The target is an anti-sigma factor antagonist from Mesoaciditogaceae.

Target sequence: MEIRKNGNDSLAILKGELDAYQSIDFKKRMIEEAINATNKRILVDMTNLSYIDSAGLGALVSLLKRANEGSKEIRFFGMRNNVKKIFELTKLNMIFKIFDTYEEASA

Starting nanobody, numbered sequentially along the chain: DVQLQESGGGLVQAGGSLRLSCAASGSSVSDMIMGWWRQAPGKEREFVARILEGFPTSLADSVKGRFTISIDSAENTLALQMNRLKPEDTAVYYCFALGDGLYWGQGTQVTVSS

All structures and binding effects here are computed, and only experiments could confirm them.

True or false: the L102F candidate binds less tightly than the starting design, our baseline? False; predicted binding is roughly equal. Leu102, in the binder's CDR3 loop, grazes target Ser54, whereas phenylalanine rests against Ser54, Leu57 and Thr90. The extra contact brings no clear benefit, so leucine stays.

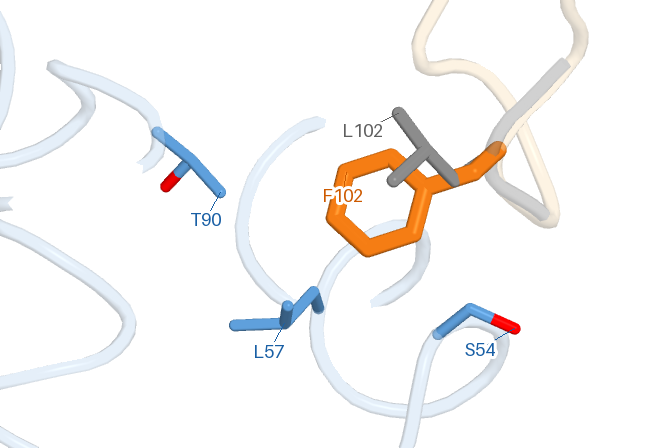
L102F beside target Ser54, Leu57 and Thr90, with the old side chain gray, the new one orange and target residues blue. Here and below, any dashes link polar atoms that lie close in one sampled model; the text goes by what most predictions agree on, which may be fewer bonds.

Suppose we introduce G54D: what happens to binding? In the model, it stays put. Glycine and aspartate at this CDR2 position both only brush target Asn68, so the added charge probably finds no useful partner. The baseline stands.

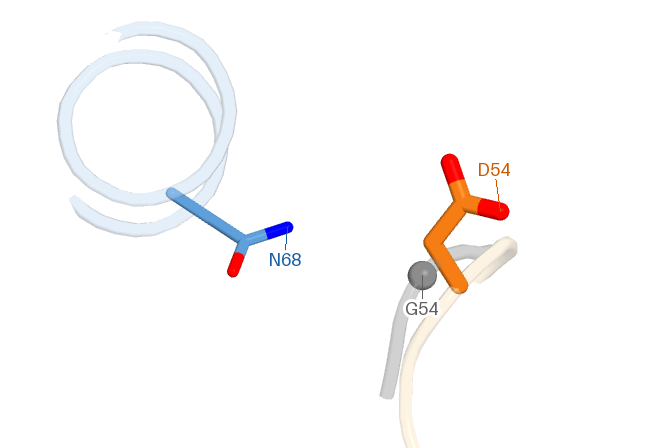
G54D near target Asn68.

What's the likely effect of L98I? No real change in predicted binding. Leu98 in CDR3 covers target Leu57, Gly58, Val61 and Leu92. Isoleucine holds only the last two, while binder Trp37 picks up target Thr90. Either hydrophobic side chain seems to serve, and leucine remains.

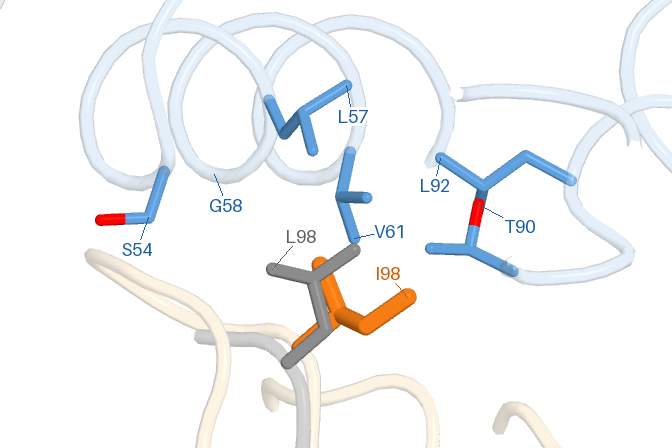
L98I among target Leu57, Gly58, Val61 and Leu92.

What happens when the binder carries F55M? Binding is predicted to deteriorate. The ring of Phe55 in CDR2 lies against target Leu64, Asn68 and Ile95. Flexible methionine may be a poor substitute for that flat surface, but this candidate cannot be placed reliably, so its contacts are unknown. Phenylalanine stays.

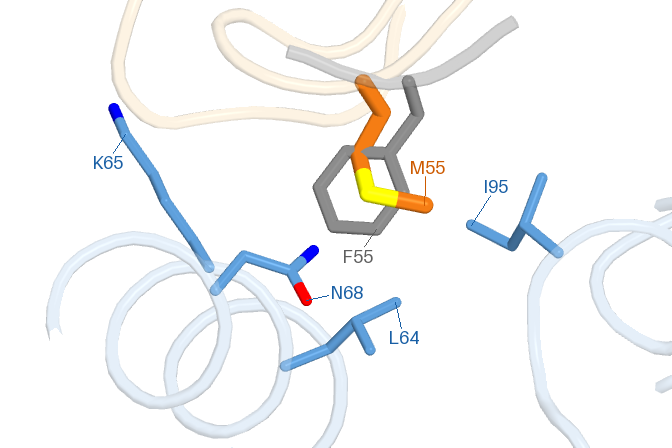
F55M with target Leu64, Asn68 and Ile95.

True or false: S58A weakens binding? False; the candidate is predicted to bind far more tightly. Ser58 in CDR2 scarcely reaches target Met94, while alanine settles against target Lys91. Binder Phe47 also gains contact with target Thr90, and binder Arg50 forms hydrogen bonds to the backbone of Thr90 and Lys91. Removing the polar hydroxyl may let this face sit closer to the target loop. S58A joins the baseline.

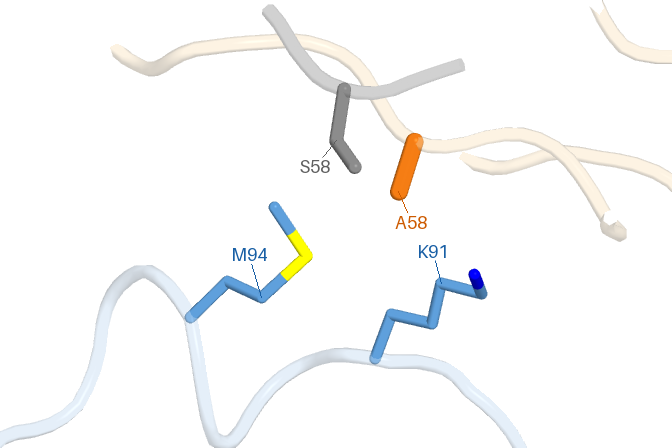
S58A beside target Lys91 and Met94.

If we introduce L52S+F55V, what happens to binding? Computed binding decreases. In CDR2, Leu52 contacts target Val61 and Lys65, but serine has no lasting partner. Valine at 55 gives up target Leu64, Asn68 and Ile95 for Val61, and the binder docks differently. Lost hydrophobic bulk is a plausible cause, though we cannot blame either mutation alone. Neither is kept.

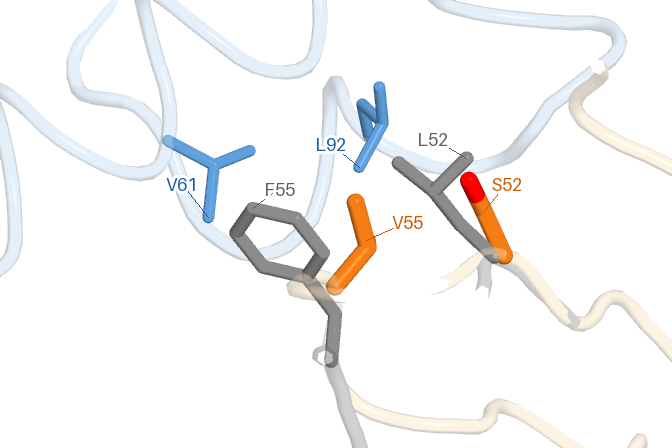
L52S+F55V near target Val61 and Leu92, with the old binder overlaid on the new pose.

What should we expect from R50K? A predicted loss in binding. Lysine preserves this CDR2 position's charge and its hydrogen bonds to the backbone of target Thr90 and Lys91, but leans on Lys91 and Ile95 instead of Leu92. Binder Ile33 also loses target Leu92, and the contacts of binder Phe47 with target Thr90 and binder Ala58 with target Lys91 disappear. New contacts with target Met94 and Ile95 apparently do not compensate, suggesting that shape matters beyond charge. The baseline holds.

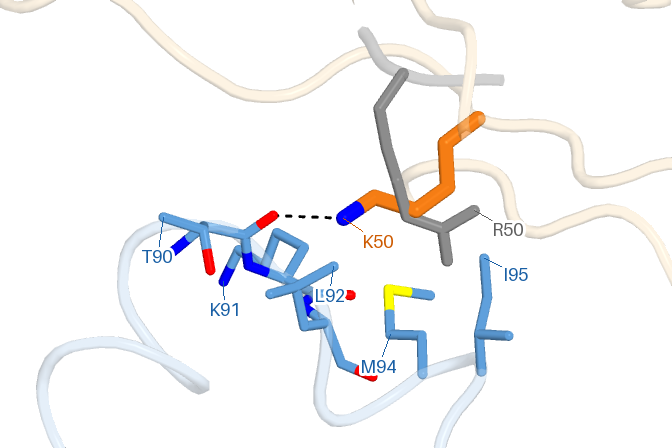
R50K facing target Thr90, Lys91, Leu92 and Ile95.

How does a binder carrying F55W+D100L fare? Its modelled binding deteriorates sharply. Tryptophan retains phenylalanine's contacts with target Leu64, Asn68 and Ile95 and adds Lys65. In CDR3, Asp100 skims target Ala55, and leucine merely skims Ala55 and Lys27. These contacts do not explain the loss or show which mutation causes it. Both are dropped.

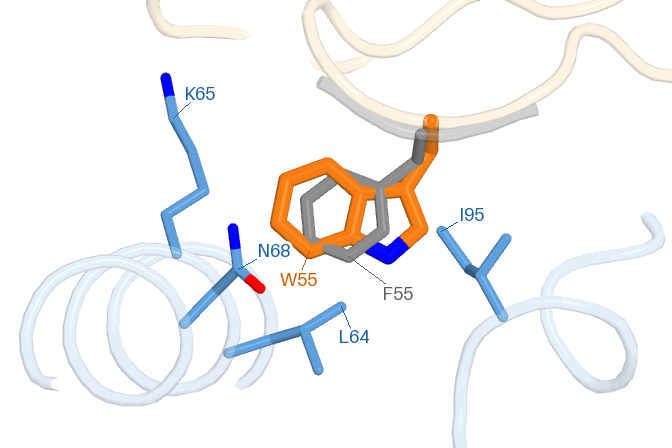
F55W against target Leu64, Lys65, Asn68 and Ile95.

True or false: D31Y+R50Y binds less tightly than the baseline? False; predicted binding is much tighter. In CDR1, Asp31 forms a salt bridge with target Lys65, whereas tyrosine lies against Lys65 and Glu69 and hydrogen-bonds to Glu69. Binder Tyr50 keeps the hydrogen bond to target Thr90's backbone, loses the one to Lys91, and extends its packing from Leu92 alone to Thr90, Lys91, Leu92 and Ile95. Neighboring binder residues trade several contacts too.

A broad ring tipped with a hydroxyl plausibly suits both sites, where nonpolar surface adjoins polar groups, but we cannot divide the credit. Both mutations join S58A in the baseline.

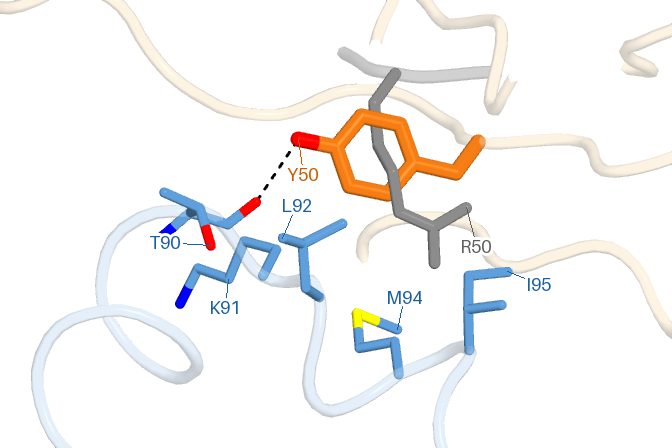
R50Y facing target Thr90, Lys91, Leu92 and Ile95.

Say we make Y31F+Y50V: where does binding go? The prediction falls steeply. Lacking the hydroxyl, binder Phe31 keeps target Lys65 but loses Glu69, hydrogen bond included. The short Val50 reaches only target Ile95, abandoning Thr90, Lys91 and Leu92. Either loss could matter, and added contacts from binder Ile33, Leu52 and Phe55 do not rescue the pair. Both tyrosines stay.

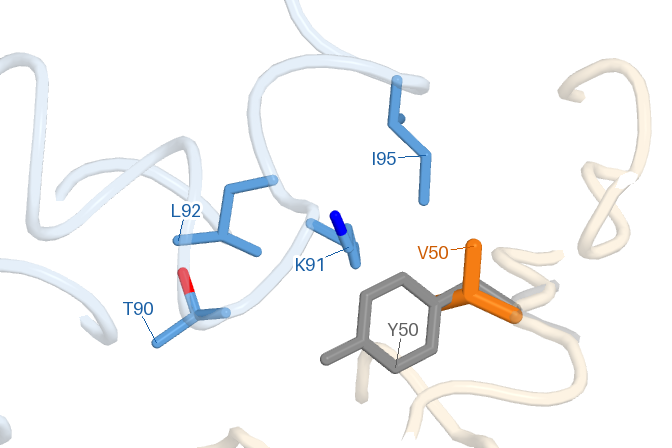
Y50V with target Thr90, Lys91, Leu92 and Ile95.

What's the likely effect of P56L? Weaker binding, by the model's estimate. Pro56 in CDR2 hardly meets target Ile95. Leucine makes fuller contact, but binder Phe55 loses target Leu64. Proline's rigid ring may help hold the loop in shape, and it is retained.

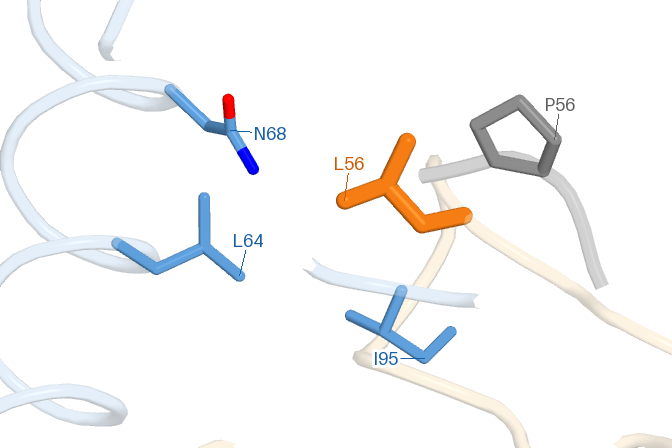
P56L near target Leu64, Asn68 and Ile95.

What happens when the binder carries L59Y? Binding is expected to stay level. Leucine and tyrosine at this CDR2 position each just graze target Met94, so the side chain probably lies too far out to matter. The baseline is unchanged.

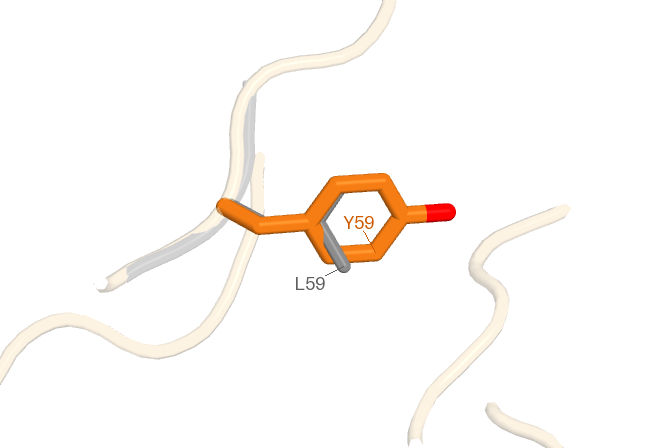
L59Y, with no target residue close enough to be drawn.

True or false: E53S loosens the binder's hold? False; computed binding is about equal. Glu53 in CDR2 makes both a salt bridge and a backbone hydrogen bond with target Lys65. Serine keeps only the hydrogen bond, suggesting that the charge pair adds little. Glutamate remains.

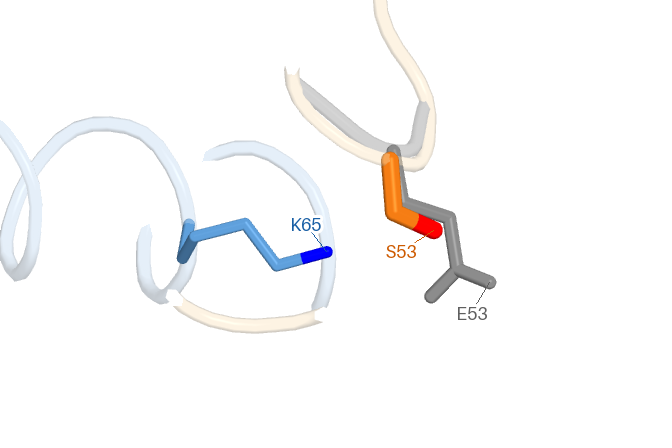
E53S beside target Lys65.

And if we introduce E53H? Predicted binding stays put. Histidine also gives up the salt bridge to target Lys65 while preserving the backbone hydrogen bond, which evidently tolerates quite different side chains. The mutation is not carried forward.

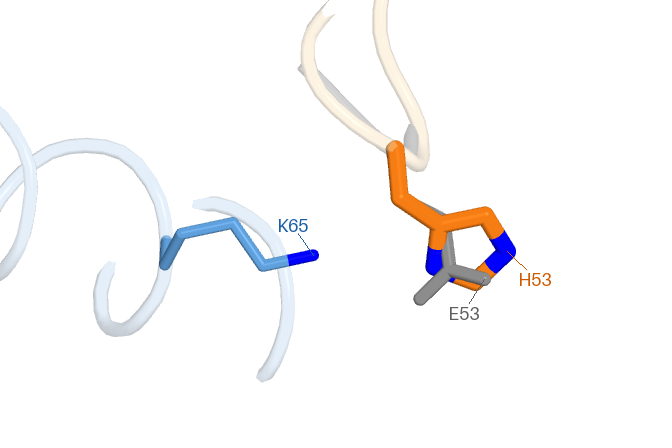
E53H beside target Lys65.

What is Y50H likely to do? It brings a large predicted loss. Histidine hydrogen-bonds to the backbone of target Lys91 instead of Thr90, and its packing shrinks to Ile95. Binder Trp37 loses target Lys91, while binder Leu52 trades target Leu64 and Lys65 for Val61. This single mutation isolates the importance of Tyr50: a smaller, more polar ring apparently cannot cover the same stretch of loop. Tyrosine stays.

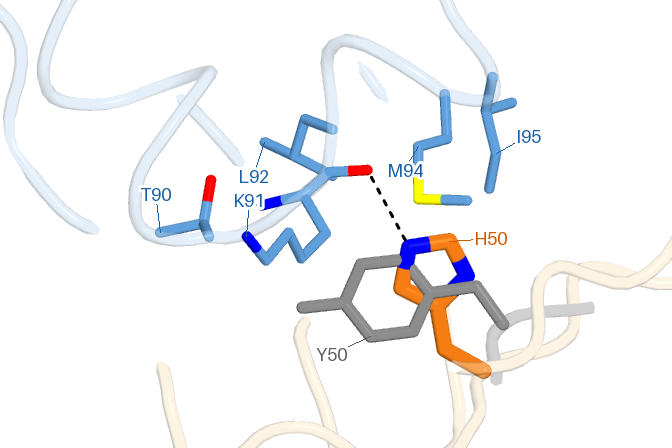
Y50H facing target Thr90, Lys91, Leu92 and Ile95.

What becomes of binding with I33N+G99R? It is predicted to deteriorate badly. Ile33 in CDR1 sits against target Val61 and Ile95, and Gly99 in CDR3 lightly touches target Gly58. Asparagine may be too polar for the first site, or arginine too large for the second. With no trustworthy pose and two mutations at once, both ideas remain guesses. Neither mutation is kept.

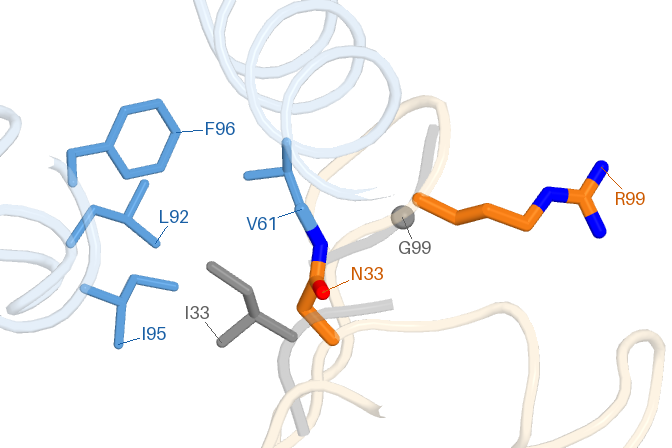
I33N+G99R with target Val61, Leu92, Ile95 and Phe96.

The best design overall carries D31Y+R50Y+S58A. Its interface is modelled with confidence, and it is predicted to bind far better than the start.

Final sequence: DVQLQESGGGLVQAGGSLRLSCAASGSSVSYMIMGWWRQAPGKEREFVAYILEGFPTALADSVKGRFTISIDSAENTLALQMNRLKPEDTAVYYCFALGDGLYWGQGTQVTVSS

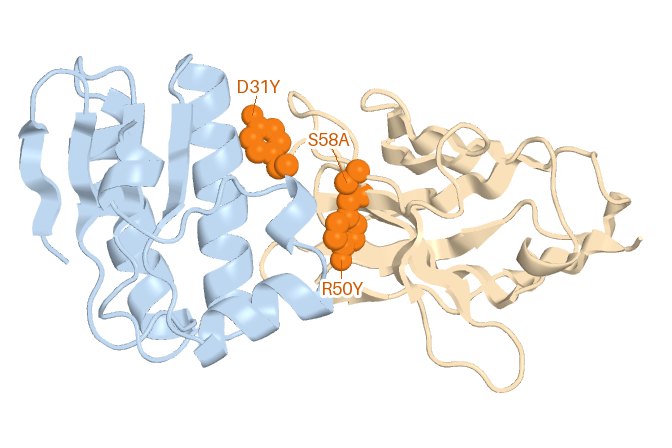
The final complex, with the target pale blue, the binder pale orange and side chains that differ from the start as orange spheres.

So what does this target want from a binder? Along its stretch from Thr90 to Ile95, the predictions favor broad packing combined with hydrogen bonding to the backbone. Tyrosine at binder position 50 supplies both, alongside a small, nonpolar alanine at 58 and the framework aromatics Trp37 and Phe47. Along the target helix from Leu57 to Glu69, they favor the binder's hydrophobic Ile33, Leu52 and Phe55, with leucine or isoleucine at 98 and proline at 56. Binder Tyr31 adds a hydrogen bond to target Glu69, though its contribution, like those of Ile33 and Leu52, is never tested alone.

The predictions disfavor lysine or histidine at binder position 50, as well as the pair containing valine there, all of which lose this position's contact with target Leu92. Every candidate replacing Phe55 or Pro56 also fares worse. Binder positions 53, 54, 59 and 102 tolerate the mutations tried, and neither an added contact nor a salt bridge guarantees tighter predicted binding.